A phenylalanine on one of the target's helices marks this binding site, with leucine and methionine nearby and charged side chains around them. The target is a response regulatory domain-containing protein from a Verrucomicrobiota bacterium, and the binder is a 69-residue helical minibinder. All structures and outcomes here are model predictions, untested by experiment.

Target sequence: MQVLNSSLNHREESGAQASPLGVSADHSVWLLDDDASMLKALGRLLVSAGFNVEKFNHPGAFLARLRQVKCRVAVLDVWMPDMNGLEVQAFLGEVSPKTRIIFISGRDEPSVRQTALDAGAFGFLAKPFEDEVLIQSVRQALDGHSRISKTA

Starting binder: NSYDPFVEIIQDIIEKAKKKSKKKLKKVLRMFKRLLKRIEKIGFFSESMKRFKEDLKKFIEELEKALNQ

Backbone model:
């Protein structure tokens, strides 16, 4: 019996290459969409691309989690009951201004797209979109967070 | 109400700032004023957001009165 970590004891011997899910929320992509089928599909897509994913089907659960952990990248549906994604964006701009936001919308309305981009959205994707476009948008949002600061 | 999670976060921010200092509470007041301006730039609102705007304005007024020096 050499050196043991509690996580290694539960899974594998010392030197194991597997990591537990949910190790760090700093590398997580948060998904917010009231459509459970969409959350499942996007979640599986992003996990298969190597991201850690947290899924939320209601803005309330999303905001409650923010009180515990910082969010680096959020993928937000624009149109949800009771609260649209632009309203969530406004709140995030004050309470989590470093969060990079990628919008997904089933309704590609130019005024909504422009409002989101003017308020600082990292990206805006109209449904349907290519899987690779979402994956690359998320990768760019995560990669540039620590090295690229936009100053006015 | 659909905005109860927002109200909870707002109240938590106020409570934490009160425990720290009046300087922190003034910073929170400025943040709430900026939040109101961001919301107004959206240009279209749910009825729940219209109510939240009124509640936020009331929070701002109450904070201003409490900080009156």
């Amino acid at each position: 019996m050499q050196v043991l970590n509690s996580s290694l004891n539960h899974r594998e011997e010392s030197g194991a290459q597997a990591s537990p899910l949910g190790v760090s929320a700093d590398h997580s992509v948060w998904l917010l969409d009231d459509d459970a089928s969409m959350l499942k599909a996007l979640g599986r897509l992003l996990v298969s691309a190597g991201f850690n994913v947290e899924k939320f089907n209601h803005p309330g659960a999303f905001l409650a989690r923010l009180r515990q952990v910082k969010c680096r990248v959020a993928v937000l549906d624009v149109w949800m009951p009771d609260m649209n994604g632009l309203e969530v964006q406004a709140f995030l701009g004050e309470v989590s201004p470093k969060t990079r936001i990628i919008f997904i919308s089933g309704r590609d309305e130019p005024s909504v797209r422009q409002t989101a981009l003017d308020a600082g959205a990292f990206g805006f994707l109209a449904k349907p979109f290519e899987d690779e476009v979402l994956i690359q948008s998320v990768r760019q949002a995560l990669d540039g967070h620590s090295r690229i600061s936009k100053t006015a | 109400n659909s905005y109860d999670p927002f109200v909870e976060i707002i109240q938590d921010i106020i409570e934490k700032a009160k425990k720290k200092s009046k300087k922190k509470l003034k910073k929170v007041l400025r943040m709430f004023k900026r939040l109101l301006k961001r919301i107004e730039k959206i240009g279209f609102f749910s009825e729940s957001m219209k109510r939240f705007k009124e509640d936020l304005k009331k929070f701002i007024e109450e904070l201003e009165k409490a900080l009156n020096q």

At the start, binder F6, I9 and L35 gather around that phenylalanine, target F91, while binder R34 and R38 form salt bridges with target E94. Each step is made on the best design so far and compared with it.

Q: What does F44R do in the loop after the binder's second helix?

A: The swap is predicted to be neutral and is not kept. Phenylalanine lies against target W79, N84, L86 and V112, whereas arginine retains only W79. Binder P5 also gains target L63. The lost loop contacts appear dispensable.

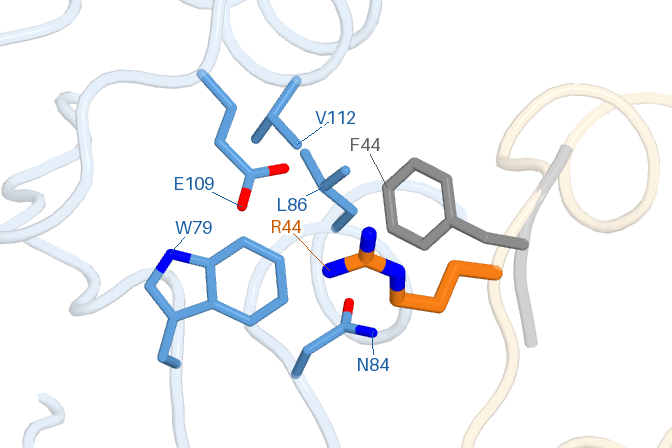
F44R near target W79, N84, L86 and V112, with the old side chain gray, the new one orange and target residues blue. Each close-up shows one of several predicted models, with close polar atoms joined by dashes; the text counts only contacts that most of the models share.

Q: How does the binder respond to F6E/I39T, in its first and second helices?

A: Predicted affinity decreases sharply, and both swaps are discarded. F6 nestles among target L63, M83 and F91, while I39 only grazes target A90. The variant cannot be placed reliably on the target. Burying a charge in that oily patch is a plausible cause, but the two swaps cannot be separated.

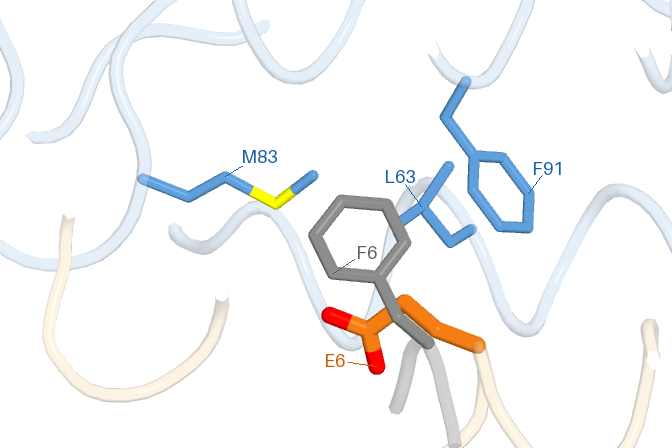
F6E with target L63, M83 and F91.

Q: What about K41I, in the second helix?

A: It is predicted to weaken binding and is dropped. Lysine just brushes target T115, and isoleucine makes no lasting contact, so the contacts leave the loss unexplained.

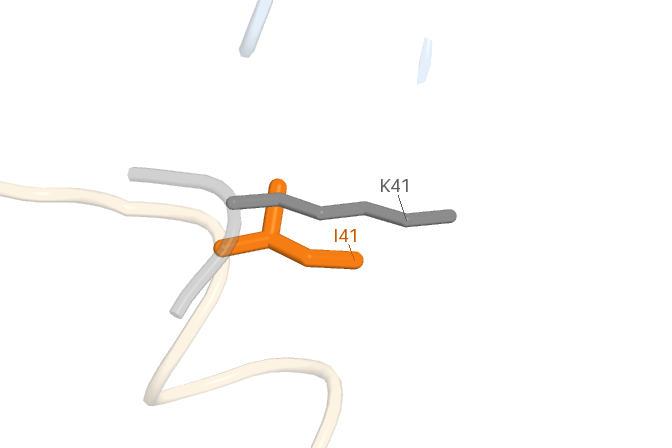
K41I, with no target residue close enough to be drawn.

Q: What follows from M31R, earlier in that helix?

A: The predicted effect is negative, so methionine stays. M31 rests against target E94, and arginine trades that packing for a hydrogen bond to the E94 backbone. The bond apparently does not repay the lost fit.

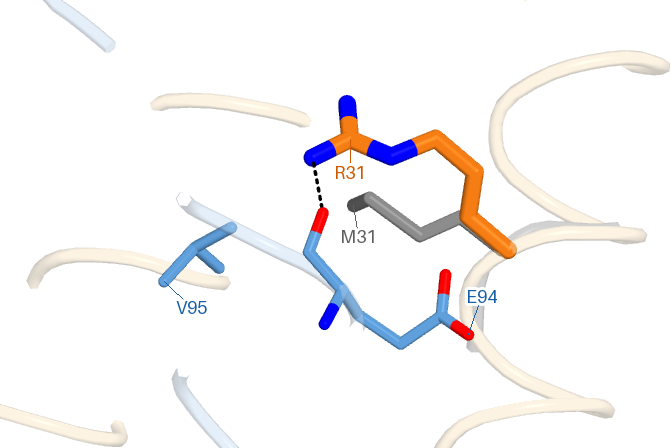
M31R beside target E94 and V95.

Q: How does M49I fare in the third helix?

A: Predicted affinity is about unchanged, and the swap is not adopted. Both side chains lean on target E87, suggesting that a branched hydrophobic residue serves about as well as a flexible one.

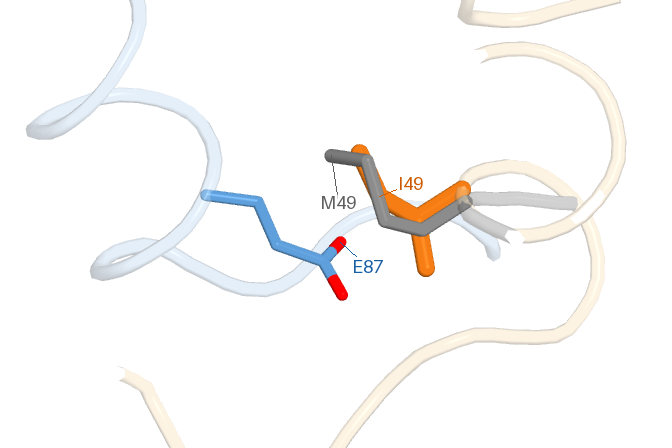
M49I beside target E87.

Q: What does I42L do in the second helix?

A: It is predicted to strengthen binding and joins the best design so far. Leucine meets target L86 and E87, just as isoleucine does. Elsewhere, binder P5 gains target L63, binder E8 reaches target R67, and binder D12 forms a salt bridge with R67, while binder F44 loses target W79 and V112. Moving the side chain's branch outward may let the first helix settle more closely.

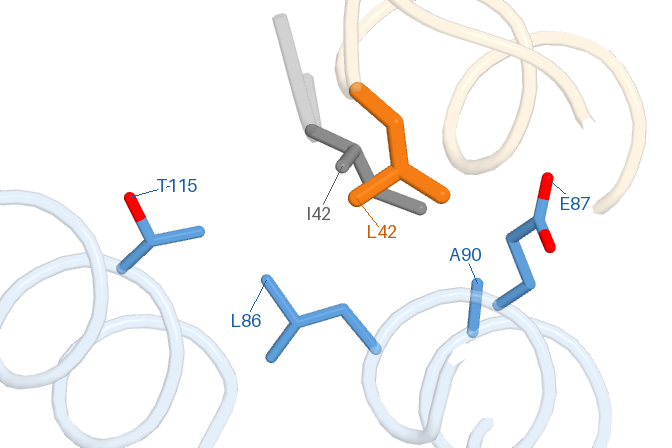
I42L near target L86, E87, A90 and T115.

Q: And F45L, in the loop that follows?

A: This swap is predicted to be beneficial and is carried forward. Either residue only skims target E87, so direct contacts do not account for the gain. The binder shifts on the target, perhaps because the smaller side chain lets the loop sit differently.

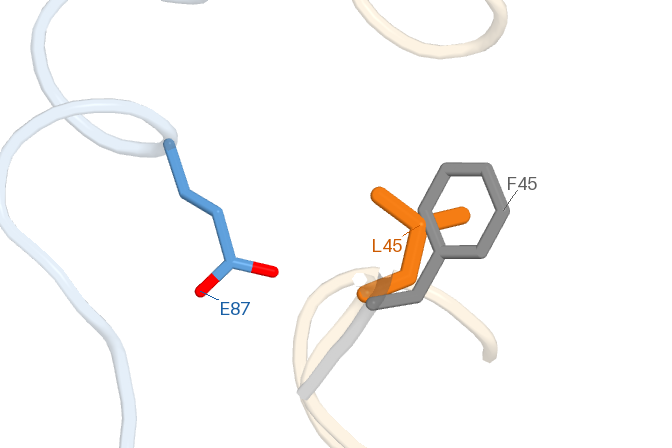
F45L near target E87.

Q: What happens with D12Y in the first helix?

A: Predicted affinity decreases, so aspartate remains. Its salt bridge with target R67 gives way to tyrosine lying against the arginine, and the binder shifts. A neutral ring seems a poor substitute for an opposite charge.

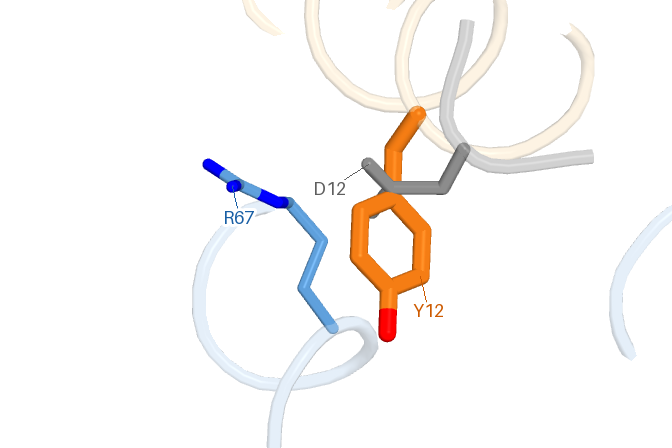
D12Y beside target R67.

Q: What comes of P5I/I10V, both in the first helix?

A: The pair is predicted to be deleterious and is set aside. Proline touches target G60 and L63, but isoleucine keeps only L63. The shorter valine at position 10 nearly loses target F91. The binder moves, gaining hydrogen bonds from its S2 to the target G60 backbone and from its S2 and S48 to target D82. These apparently fail to offset the looser packing, though neither swap alone can be blamed.

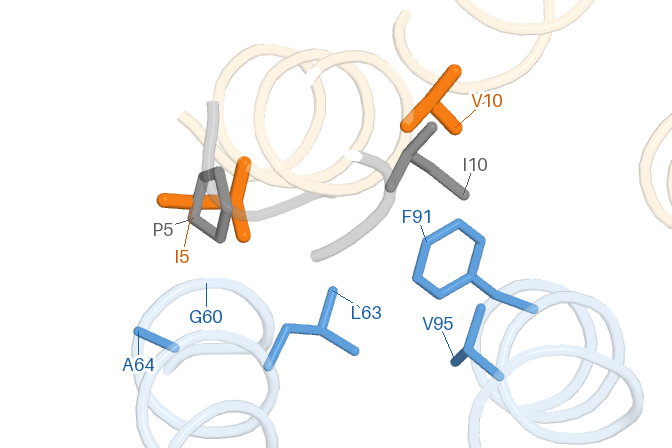
P5I/I10V near target G60, L63, A64, F91 and V95.

Q: What is the effect of I9L, in the same helix?

A: It is predicted to weaken binding greatly, so isoleucine stays. I9 fits among target L63, R67, F91 and V95. Leucine keeps R67 and F91 but exchanges L63 and V95 for L66. As the binder shifts, its M49 gains target M83, but its D12 loses the R67 salt bridge and its L42 leaves target L86. The two isomers are similarly oily, so shape probably matters here.

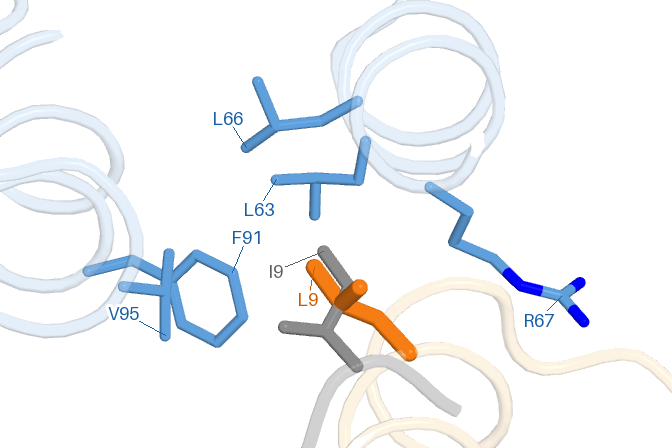
I9L among target L63, L66, R67, F91 and V95.

Q: How does D12E compare with the best design so far?

A: The predicted effect is neutral, and D12 is retained. Glutamate preserves the salt bridge with target R67 despite a shift of the binder. Taken with D12Y, this suggests that charge matters more than length.

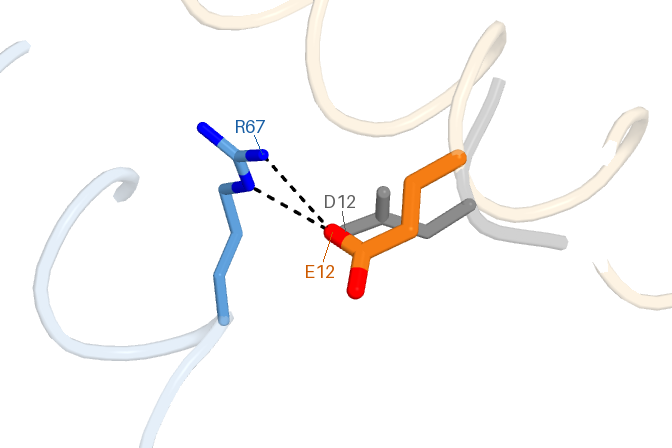
D12E beside target R67.

Q: What does F6M/F44H do, changing the first helix and the loop?

A: Predicted affinity increases, and both swaps are kept. Methionine holds target M83 and F91 but gives up L63. At position 44, slight contact with target N84 and E87 dwindles to E87 alone. The binder shifts, and its I9 leaves L63, while its S2 meets M83 and hydrogen-bonds to target D82 and the G60 backbone. A flexible, still hydrophobic residue at position 6 may allow this seating, but the credit belongs to the pair.

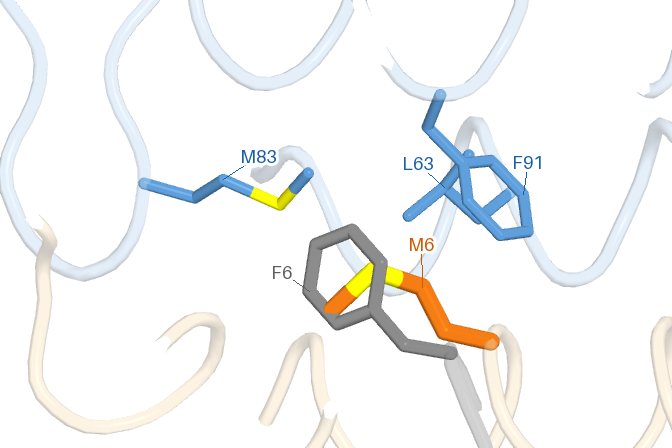
F6M with target L63, M83 and F91.

Q: What about M31K/R38K in the second helix?

A: Together they are predicted to be neutral, and neither is adopted. K31 hydrogen-bonds to the backbone of target E94 and, unlike the earlier arginine, preserves the packing against it, which may explain the tolerance. K38 keeps its contact and salt bridge with E94 but loses target A90 and G93. Opposing effects could also be cancelling.

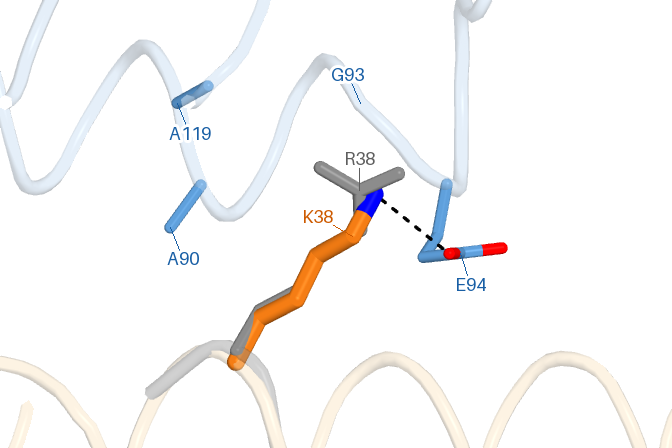
R38K near target A90, G93, E94 and A119.

Q: What does M49K do in the third helix?

A: The predicted effect is strongly negative, and the swap is rejected. Methionine lies against target E87, whereas lysine forms a salt bridge with target D82 in a different binding arrangement. The charge may pull the binder away from a better fit.

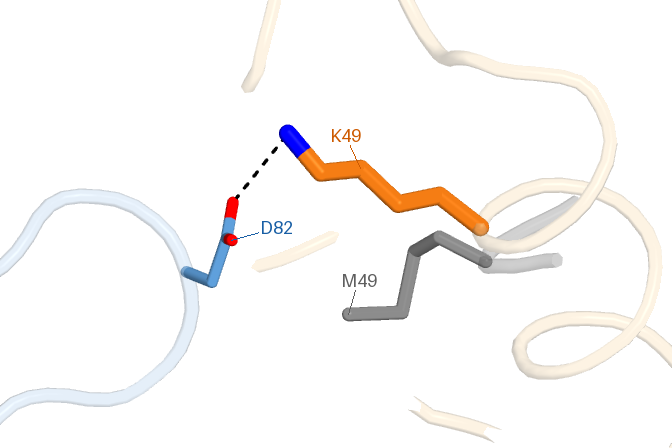
M49K near target D82, with the old binder laid onto the new pose.

Q: And M49F at the same position?

A: Predicted affinity hardly changes, so methionine stays. The ring keeps target E87 and adds M83 and F91. Binder I9 regains target L63, but binder L42 loses target L86. Across these variants, hydrophobic character seems to count for more than size.

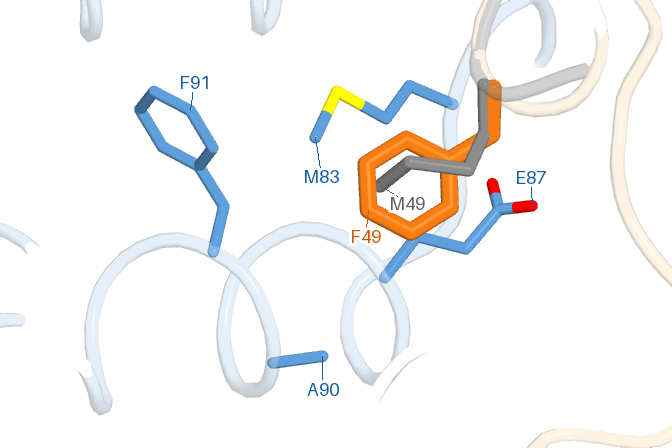
M49F near target M83, E87, A90 and F91.

Q: How does I10A fare in the first helix?

A: It is predicted to be neutral and is not kept. Isoleucine touches target F91, while alanine has no persistent contact, so this packing appears optional. That casts suspicion on P5I in the earlier pair, although the surrounding design has since changed.

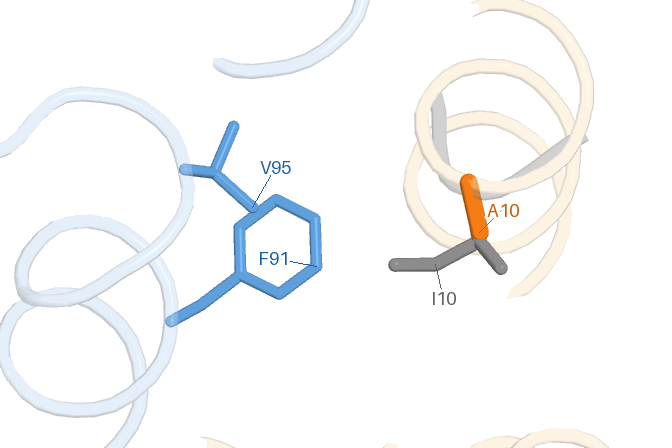
I10A near target F91 and V95.

The best design overall carries F6M/I42L/F44H/F45L. It is predicted to bind far more strongly than the start, with a confidently modelled interface.

Final binder: NSYDPMVEIIQDIIEKAKKKSKKKLKKVLRMFKRLLKRIEKLGHLSESMKRFKEDLKKFIEELEKALNQ

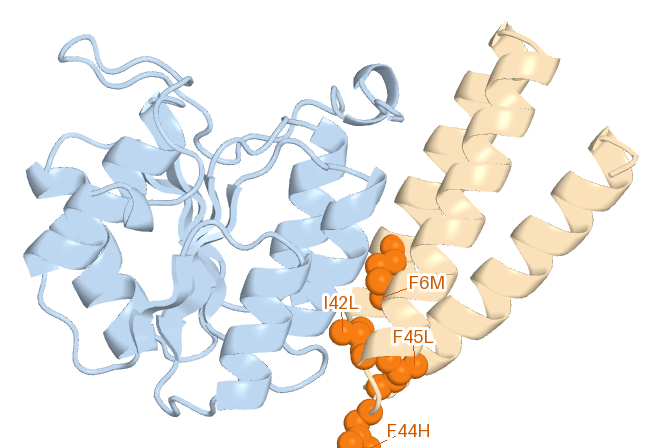
The final complex, with the target pale blue, the binder pale orange and side chains that differ from the start as orange spheres.

For this target, the predictions favor a hydrophobic cluster around its F91, formed by binder M6, I9, L35 and F52, with isoleucine strongly preferred to leucine at position 9. They also favor binder L42 against target L86 and E87, leucine at 45 and a hydrophobic residue at 49. Positions 10 and 44 seem more forgiving.

Around that cluster, the favored design sets an acid at binder position 12, alongside E8, against target R67. Positive side chains at binder 34 and 38 meet target E94, and serines at binder 2, 46 and 48 hydrogen-bond to target D82, with S46 also bonding to E87.

The predictions argue against lysine at binder position 49, tyrosine at 12, arginine at 31 and isoleucine at 41, and, less certainly, against a charge at 6 or replacing P5. A new hydrogen bond or salt bridge is not expected to help when it costs the surrounding fit.